# Shaping a minibinder against methionine sulfoxide reductase MsrB

The target is peptide methionine sulfoxide reductase MsrB: MSKKNLDHLSEEQRYVTQEKGTEAPFTGELLHNKESGTYQCVCCGADLFSSDTKFDSGTGWPSFYDVMSSTAVKVEVDHSHGMVRQEVLCGSCNAHLGHVFNDGPDPTGLRYCINSLSLEFEKD

The starting binder has 81 residues: GERERLLAEIKELQEELEEAFLAFREDPSDETFEEAIARFDRFMEKYEEFISKFPGEIDPSEFSGLFKELAEVQREFLARR

Co-folded model of the target and the binder:
Amino acid sequence: MSKKNLDHLSEEQRYVTQEKGTEAPFTGELLHNKESGTYQCVCCGADLFSSDTKFDSGTGWPSFYDVMSSTAVKVEVDHSHGMVRQEVLCGSCNAHLGHVFNDGPDPTGLRYCINSLSLEFEKD
Amino acid sequence: GERERLLAEIKELQEELEEAFLAFREDPSDETFEEAIARFDRFMEKYEEFISKFPGEIDPSEFSGLFKELAEVQREFLARR
Repeated sequence: MSKKNLDHLSEEQRYVTQEKGTEAPFTGELLHNKESGTYQCVCCGADLFSSDTKFDSGTGWPSFYDVMSSTAVKVEVDHSHGMVRQEVLCGSCNAHLGHVFNDGPDPTGLRYCINSLSLEFEKD
Repeated sequence: GERERLLAEIKELQEELEEAFLAFREDPSDETFEEAIARFDRFMEKYEEFISKFPGEIDPSEFSGLFKELAEVQREFLARR
């Protein structure tokens, strides 16, 4: 695996992406972003989510019903609390992004619940 | 019923989380921080269960102070280490 450079990250961004810390709900800068563009991994810059799939879920974190491509993210079982929670990782660099749930809207039925601190937005 | 039981659990977990925040403020350490995070996870699990079962019946602004306090605890801990 190639070594990734994380010197550009704040301490909070490292905590979330590298230590699986959770951003406090309703505090993220991208929560209410409605601009057209691409949400990229803050760690490696890979394209993760399109603004076209972003929706208001009321949960306090950015929510997307689909990914940018079939390889944009990886999904792994989260062992915390015994709930059906599936961890979402950056497909390129394995940064922790958040979780995915089966309570999302059409067409996918999925809600990718993603920490704003894991993302960087590139406006169209 | 179930609605009232879940609300009582959420209120109890909120109180426990507030106590964990106070403990961290009094003694900032790995142990008090980890306890605050664990209590927050328990609160969120029950809160999310409630909004899943009873959508629109709880106003998240009731907890804005709690969420802000968590962000402050996290920021303080990370600045310290």

The site is mostly loops. Binder helices 2 and 3 cover a nonpolar patch formed by target A24, P25, F26 and W61. Helix 2 also reaches the target loop carrying H81 and M83, while the binder's C-terminal end meets a target helix bearing E11, E12, Y15 and E19.

All structures and changes in binding here are computed, not measured. Each variant is built on the best design so far, called the working design, and compared with it. Residues belong to the binder unless marked as the target's.

## The C-terminal residue

R81K changes an arginine that forms a salt bridge with target E19. In predicted binding, the variant underperforms the working design. It cannot be placed reliably on the target, so its contacts are unknown. Lysine keeps the charge, which suggests that arginine's reach or its broad guanidinium group matters.

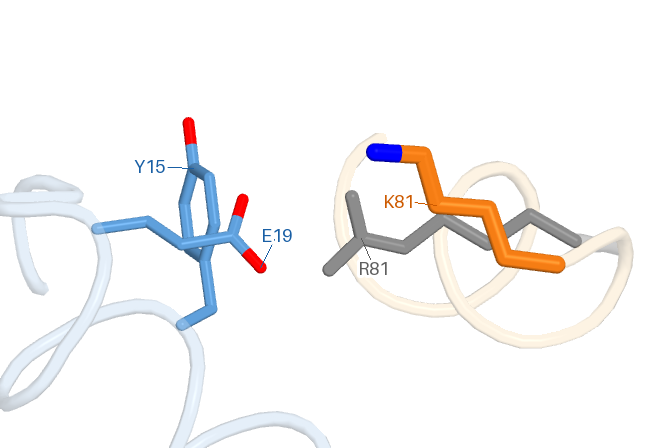
R81K beside target Y15 and E19, with the old side chain gray, the new one orange and target residues blue. These views use one predicted model apiece and draw its polar contacts as dashes; the description keeps to bonds found in a majority of the models.

## Helix 2 and its neighbors

A38F, D41Y and S52K come together. D41 grazes target H81, while A38 and S52 have no stable partner. The set seems to help predicted binding and enters the working design.

Y41 hydrogen-bonds to target T22 and lies against target H81 and M83. K52 meets target D103, F38 makes no lasting contact, and the unchanged R42 gains a hydrogen bond to the target H81 backbone. The tyrosine ring plausibly fills space that aspartate leaves open, though no substitution can be credited alone.

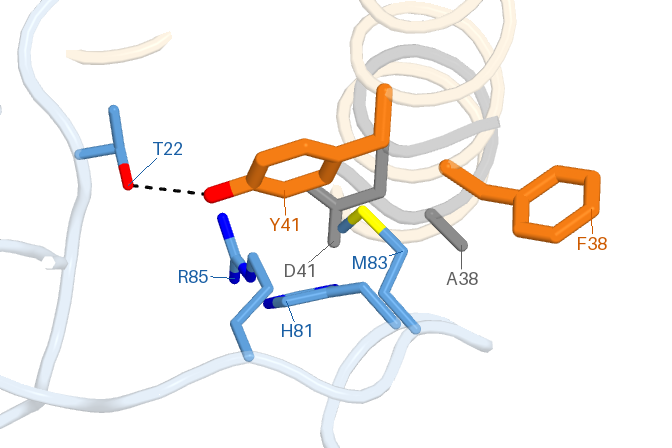
D41Y and A38F with target T22, H81, M83 and R85.

Y41H, I51D and F67Y alter that tyrosine, an isoleucine against target T59, and a phenylalanine on target P25 and F26. The computed result is a large loss relative to the working design. No dependable pose emerges to explain it, but adding polarity at three packing positions may be costly.

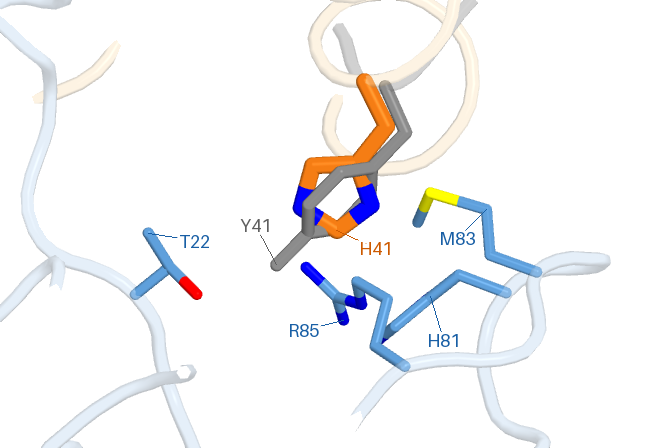
Y41H, overlaid on the earlier design's pose, with target T22, H81, M83 and R85.

Y47M and A79K replace residues with light contacts: Y47 brushes target F26 and G58, and A79 brushes target E11. The variant is predicted to underperform the working design. Neither new residue holds a contact, and I51 loses target T59. The tyrosine may help seat this part of helix 2, although A79K could also contribute.

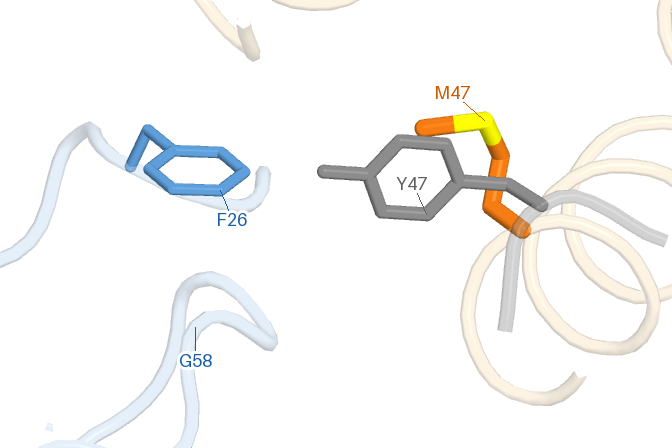
Y47M with target F26 and G58.

I37F, R42Y and R81K change an isoleucine skimming target Y15 and H81, the arginine bonded to the target H81 backbone, and the arginine paired with target E19. Together they seem to hurt predicted binding greatly.

F37 only grazes target T22, Y42 rests on target M83, and K81 has no steady partner. E45 leaves target M83, and Q74 trades its bond to the target T22 backbone for contact with target Y15. The new packing probably cannot repay the lost polar interactions.

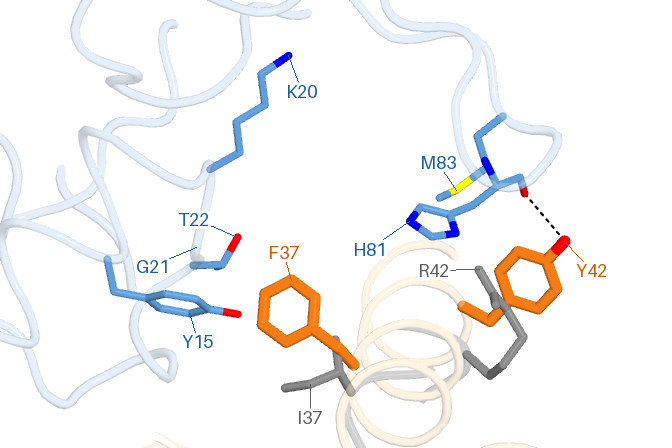
R42Y and I37F with target Y15, T22, H81 and M83.

Y41S, L70I and L78R replace the ring at target T22, H81 and M83, a leucine on target A24, and a leucine across target E11, E12 and Y15. Modelled binding shows a large loss against the working design.

I70 retains target A24, but S41 keeps only target M83, and R78 only target Y15. Q74 gains target Y15, while F40, R42 and E45 lose target W61, H81 and M83 respectively. Thinner packing in two regions is a likely cause.

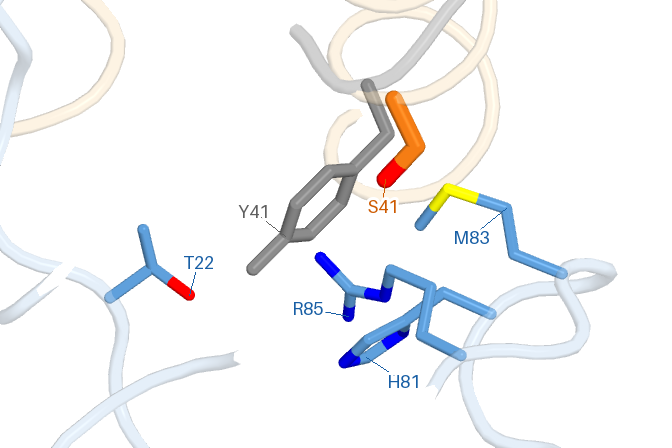
Y41S with target T22, H81, M83 and R85.

## Helix 1

F21L changes a residue with no persistent target contact. The variant's predicted binding parallels that of the working design, which keeps F21. Leucine makes no contact either, as expected for a position outside the interface.

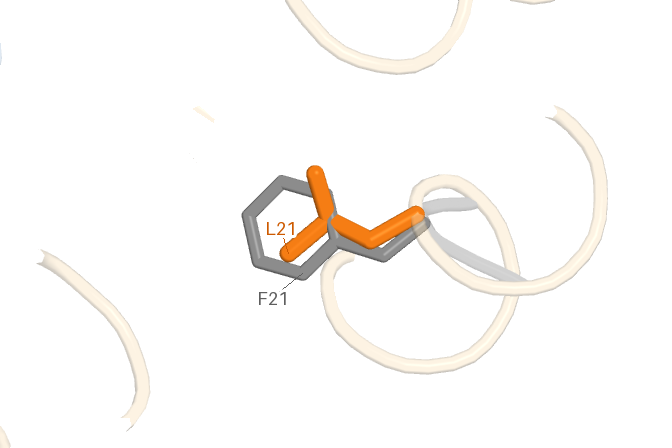
F21L, with no target residue near enough to draw.

## The face toward the target loops

R42A removes the side chain that hydrogen-bonds to the target H81 backbone. This seems to hurt predicted binding. Alanine finds no partner, and E45 again loses target M83. Arginine may hold this loop near helix 2, a role that neither alanine nor the earlier tyrosine appears to fill.

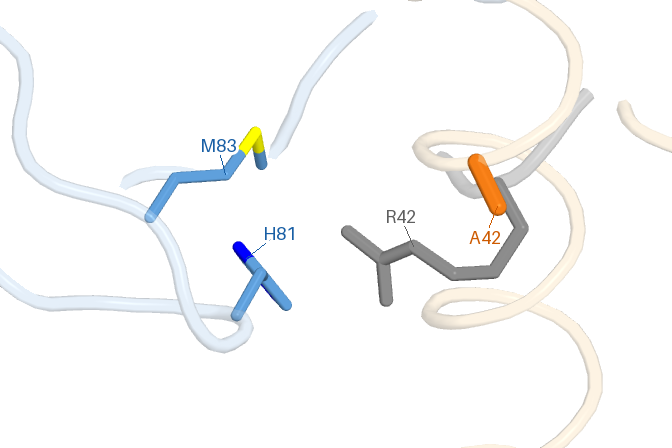
R42A with target H81 and M83.

Y41D and I51E put carboxylates in place of the ring at target T22, H81 and M83 and the isoleucine on target T59. The predicted result is a loss relative to the working design.

D41 still touches target H81 and M83 and hydrogen-bonds to the histidine, but the bond to target T22 is gone. E51 has no stable contact, F40 loses target W61, and K52 loses target D103. Acidic groups are costly to strip of water and probably suit these packing sites poorly.

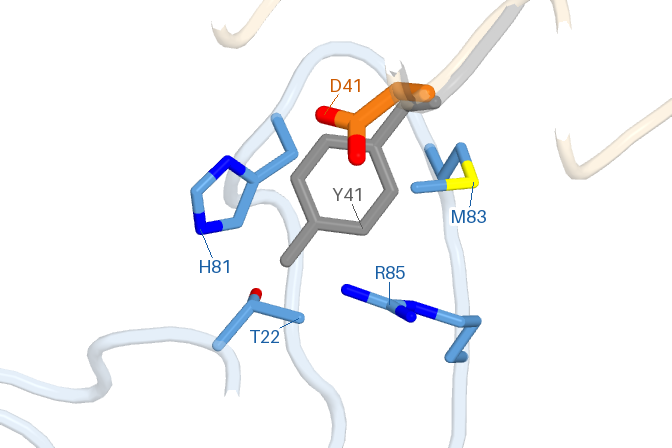
Y41D with target T22, H81, M83 and R85.

F40L shrinks a residue lying against target P25 and W61. In predicted binding, the variant outperforms the working design and replaces it.

L40 keeps only target P25. Y47 gains a hydrogen bond to the target G58 backbone, and Q74 meets target Y15. Meanwhile Y41 and R42 lose their hydrogen bonds, and E45 leaves target M83. The smaller residue may let the helix settle differently, but this mixed exchange does not clearly explain the gain.

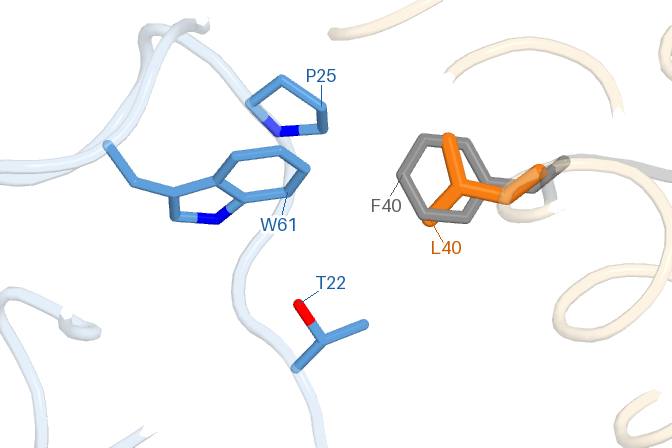
F40L with target T22, P25 and W61.

E34H, I51T and F67Y alter a glutamate grazing target H81, an isoleucine now against target G58, and the ring on target P25 and F26. The combination seems to hurt computed binding severely.

H34 and T51 lack steady contacts, and F38 loses a contact it has acquired with target H81. Y67 keeps both partners, and Y41 regains its bond to target T22. Lost packing at 51 or a poorly accommodated hydroxyl at 67 could be responsible.

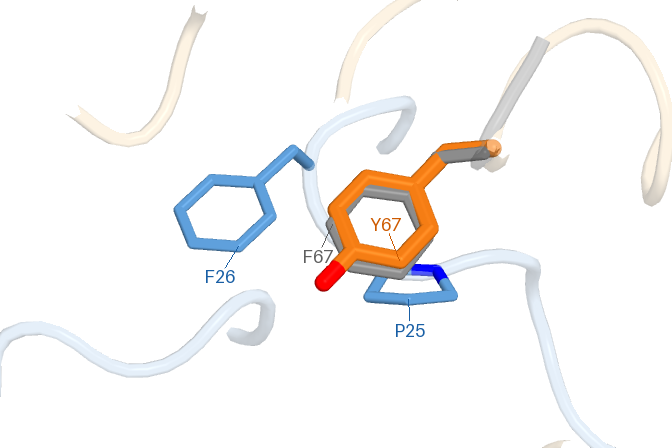
F67Y with target P25 and F26.

M44L and Q74H change a methionine on target P25 and W61 and a glutamine that touches target Y15 and bonds to the target T22 backbone. The prediction is a large loss relative to the working design.

L44 keeps only target W61, and H74 merely skims target T22, E23 and A24. L40 also loses target P25, although Y41 recovers its hydrogen bond. Methionine's flexible length and glutamine's amide may each be hard to replace.

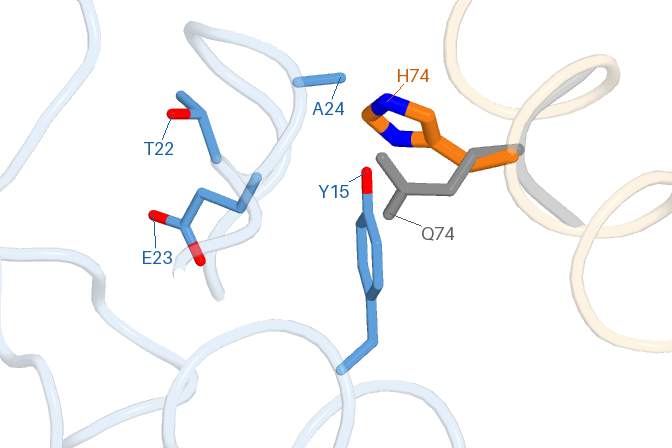
Q74H with target Y15, T22, E23 and A24.

E48S shortens a glutamate that rests against target T59 and forms a salt bridge with target R111. The variant is predicted to fall far below the working design. Serine only brushes target T59. As the substitution stands alone, the lost charge pair and packing are the likely explanation.

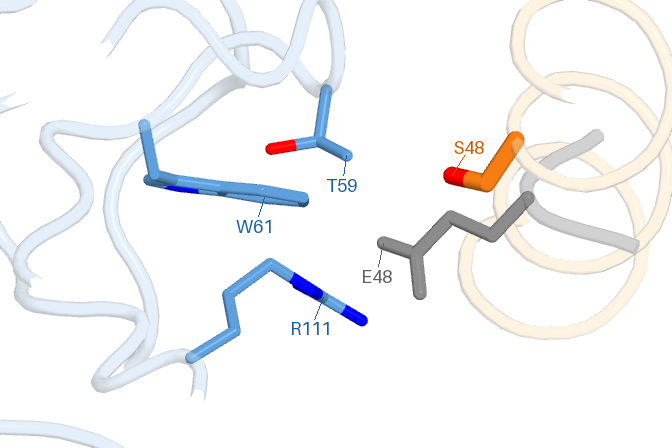
E48S with target T59, W61 and R111.

Y41F, L70M and R81P alter a ring now against target T22, H81, M83 and R85, the leucine on target A24, and an arginine now bridging target E11 and E19. They seem to hurt predicted binding.

F41 loses target R85, M70 retains target A24, and P81 has no partner. F38 also leaves target H81, Y47 loses its hydrogen bond, and E48 its salt bridge. The missing charge pairs may matter more than the missing hydroxyl, but the effects are not separated.

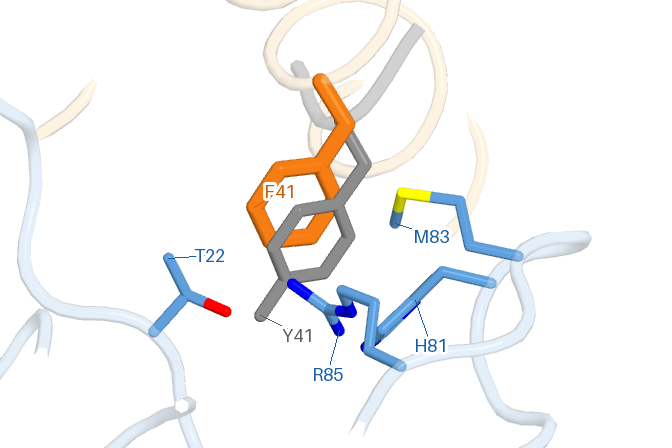
Y41F with target T22, H81, M83 and R85.

I37T and Y41W replace an isoleucine on target H81 and the tyrosine against target T22, H81, M83 and R85. Computed binding shows a gain over the working design, and both substitutions are carried forward.

T37 retains target H81, while W41 keeps the tyrosine's partners and adds target W61. R42 and E45 recover their contacts with target H81 and M83, though Q74 leaves target Y15. The larger indole plausibly spans the target loops better, but T37 may share the credit.

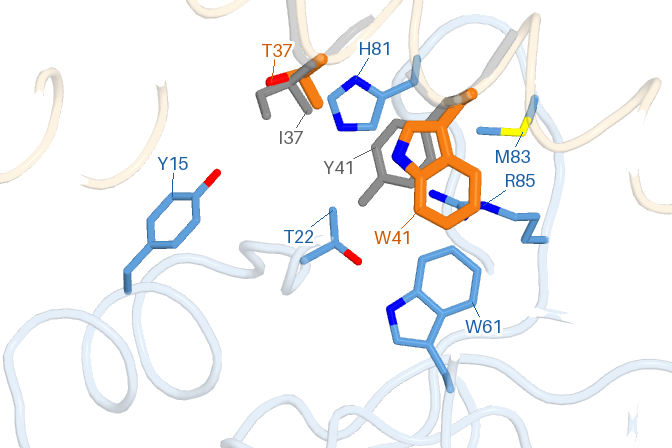
Y41W and I37T with target Y15, T22, W61, H81, M83 and R85.

## The end of helix 3

L78W enlarges the leucine lying across target E11, E12 and Y15. In predicted binding, the variant underperforms the working design by a wide margin. W78 loses target E11, while Q74 gains a hydrogen bond to the target A24 backbone. These modest changes hardly explain so large a loss. Like arginine earlier, tryptophan may be too big to sit where leucine does.

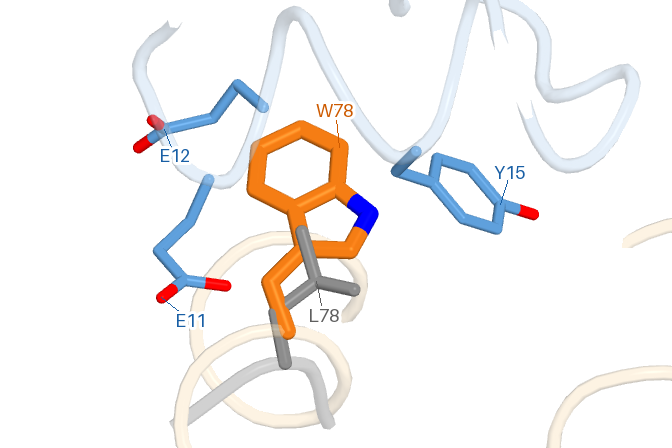
L78W with target E11, E12 and Y15.

## The whole interface

The best design carries I37T, A38F, F40L, D41W and S52K, and is predicted to bind far better than the start, with a confidently modelled interface.

Its sequence is: GERERLLAEIKELQEELEEAFLAFREDPSDETFEEATFRLWRFMEKYEEFIKKFPGEIDPSEFSGLFKELAEVQREFLARR

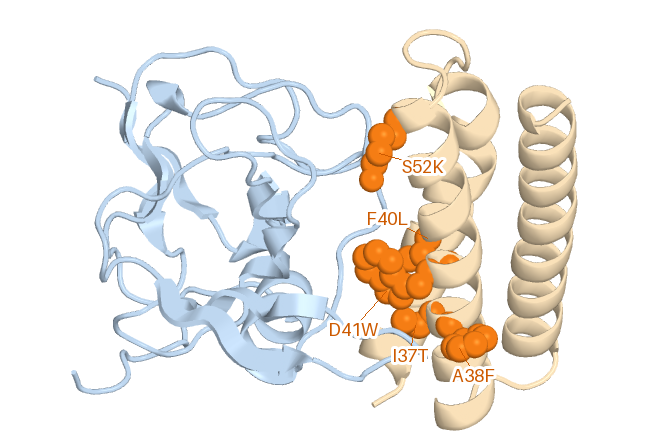
The final complex, with the target pale blue, the binder pale orange and side chains that differ from the start as orange spheres.

The predictions favor a large aromatic at 41, reaching target T22, W61, H81, M83 and R85. Beside it, they favor nonpolar side chains over target A24, P25 and F26: leucine rather than phenylalanine at 40, together with M44, F67 and L70. Aliphatic I51 and L78 extend this packing to target T59 and Y15 respectively.

Around the packing, the models favor polar side chains long enough to reach their partners. E48 pairs with target R111, R81 with target E19, and K52 with target D103, while R42, Y47 and Q74 hydrogen-bond to the target backbone.

Single substitutions argue most directly against shortening R42 or E48, putting lysine at 81, or putting tryptophan at 78. With less certainty, because the changes come in groups, the predictions also disfavor small or charged residues at 41, polar ones at 51, tyrosine at 67, and replacing M44, Y47 or Q74.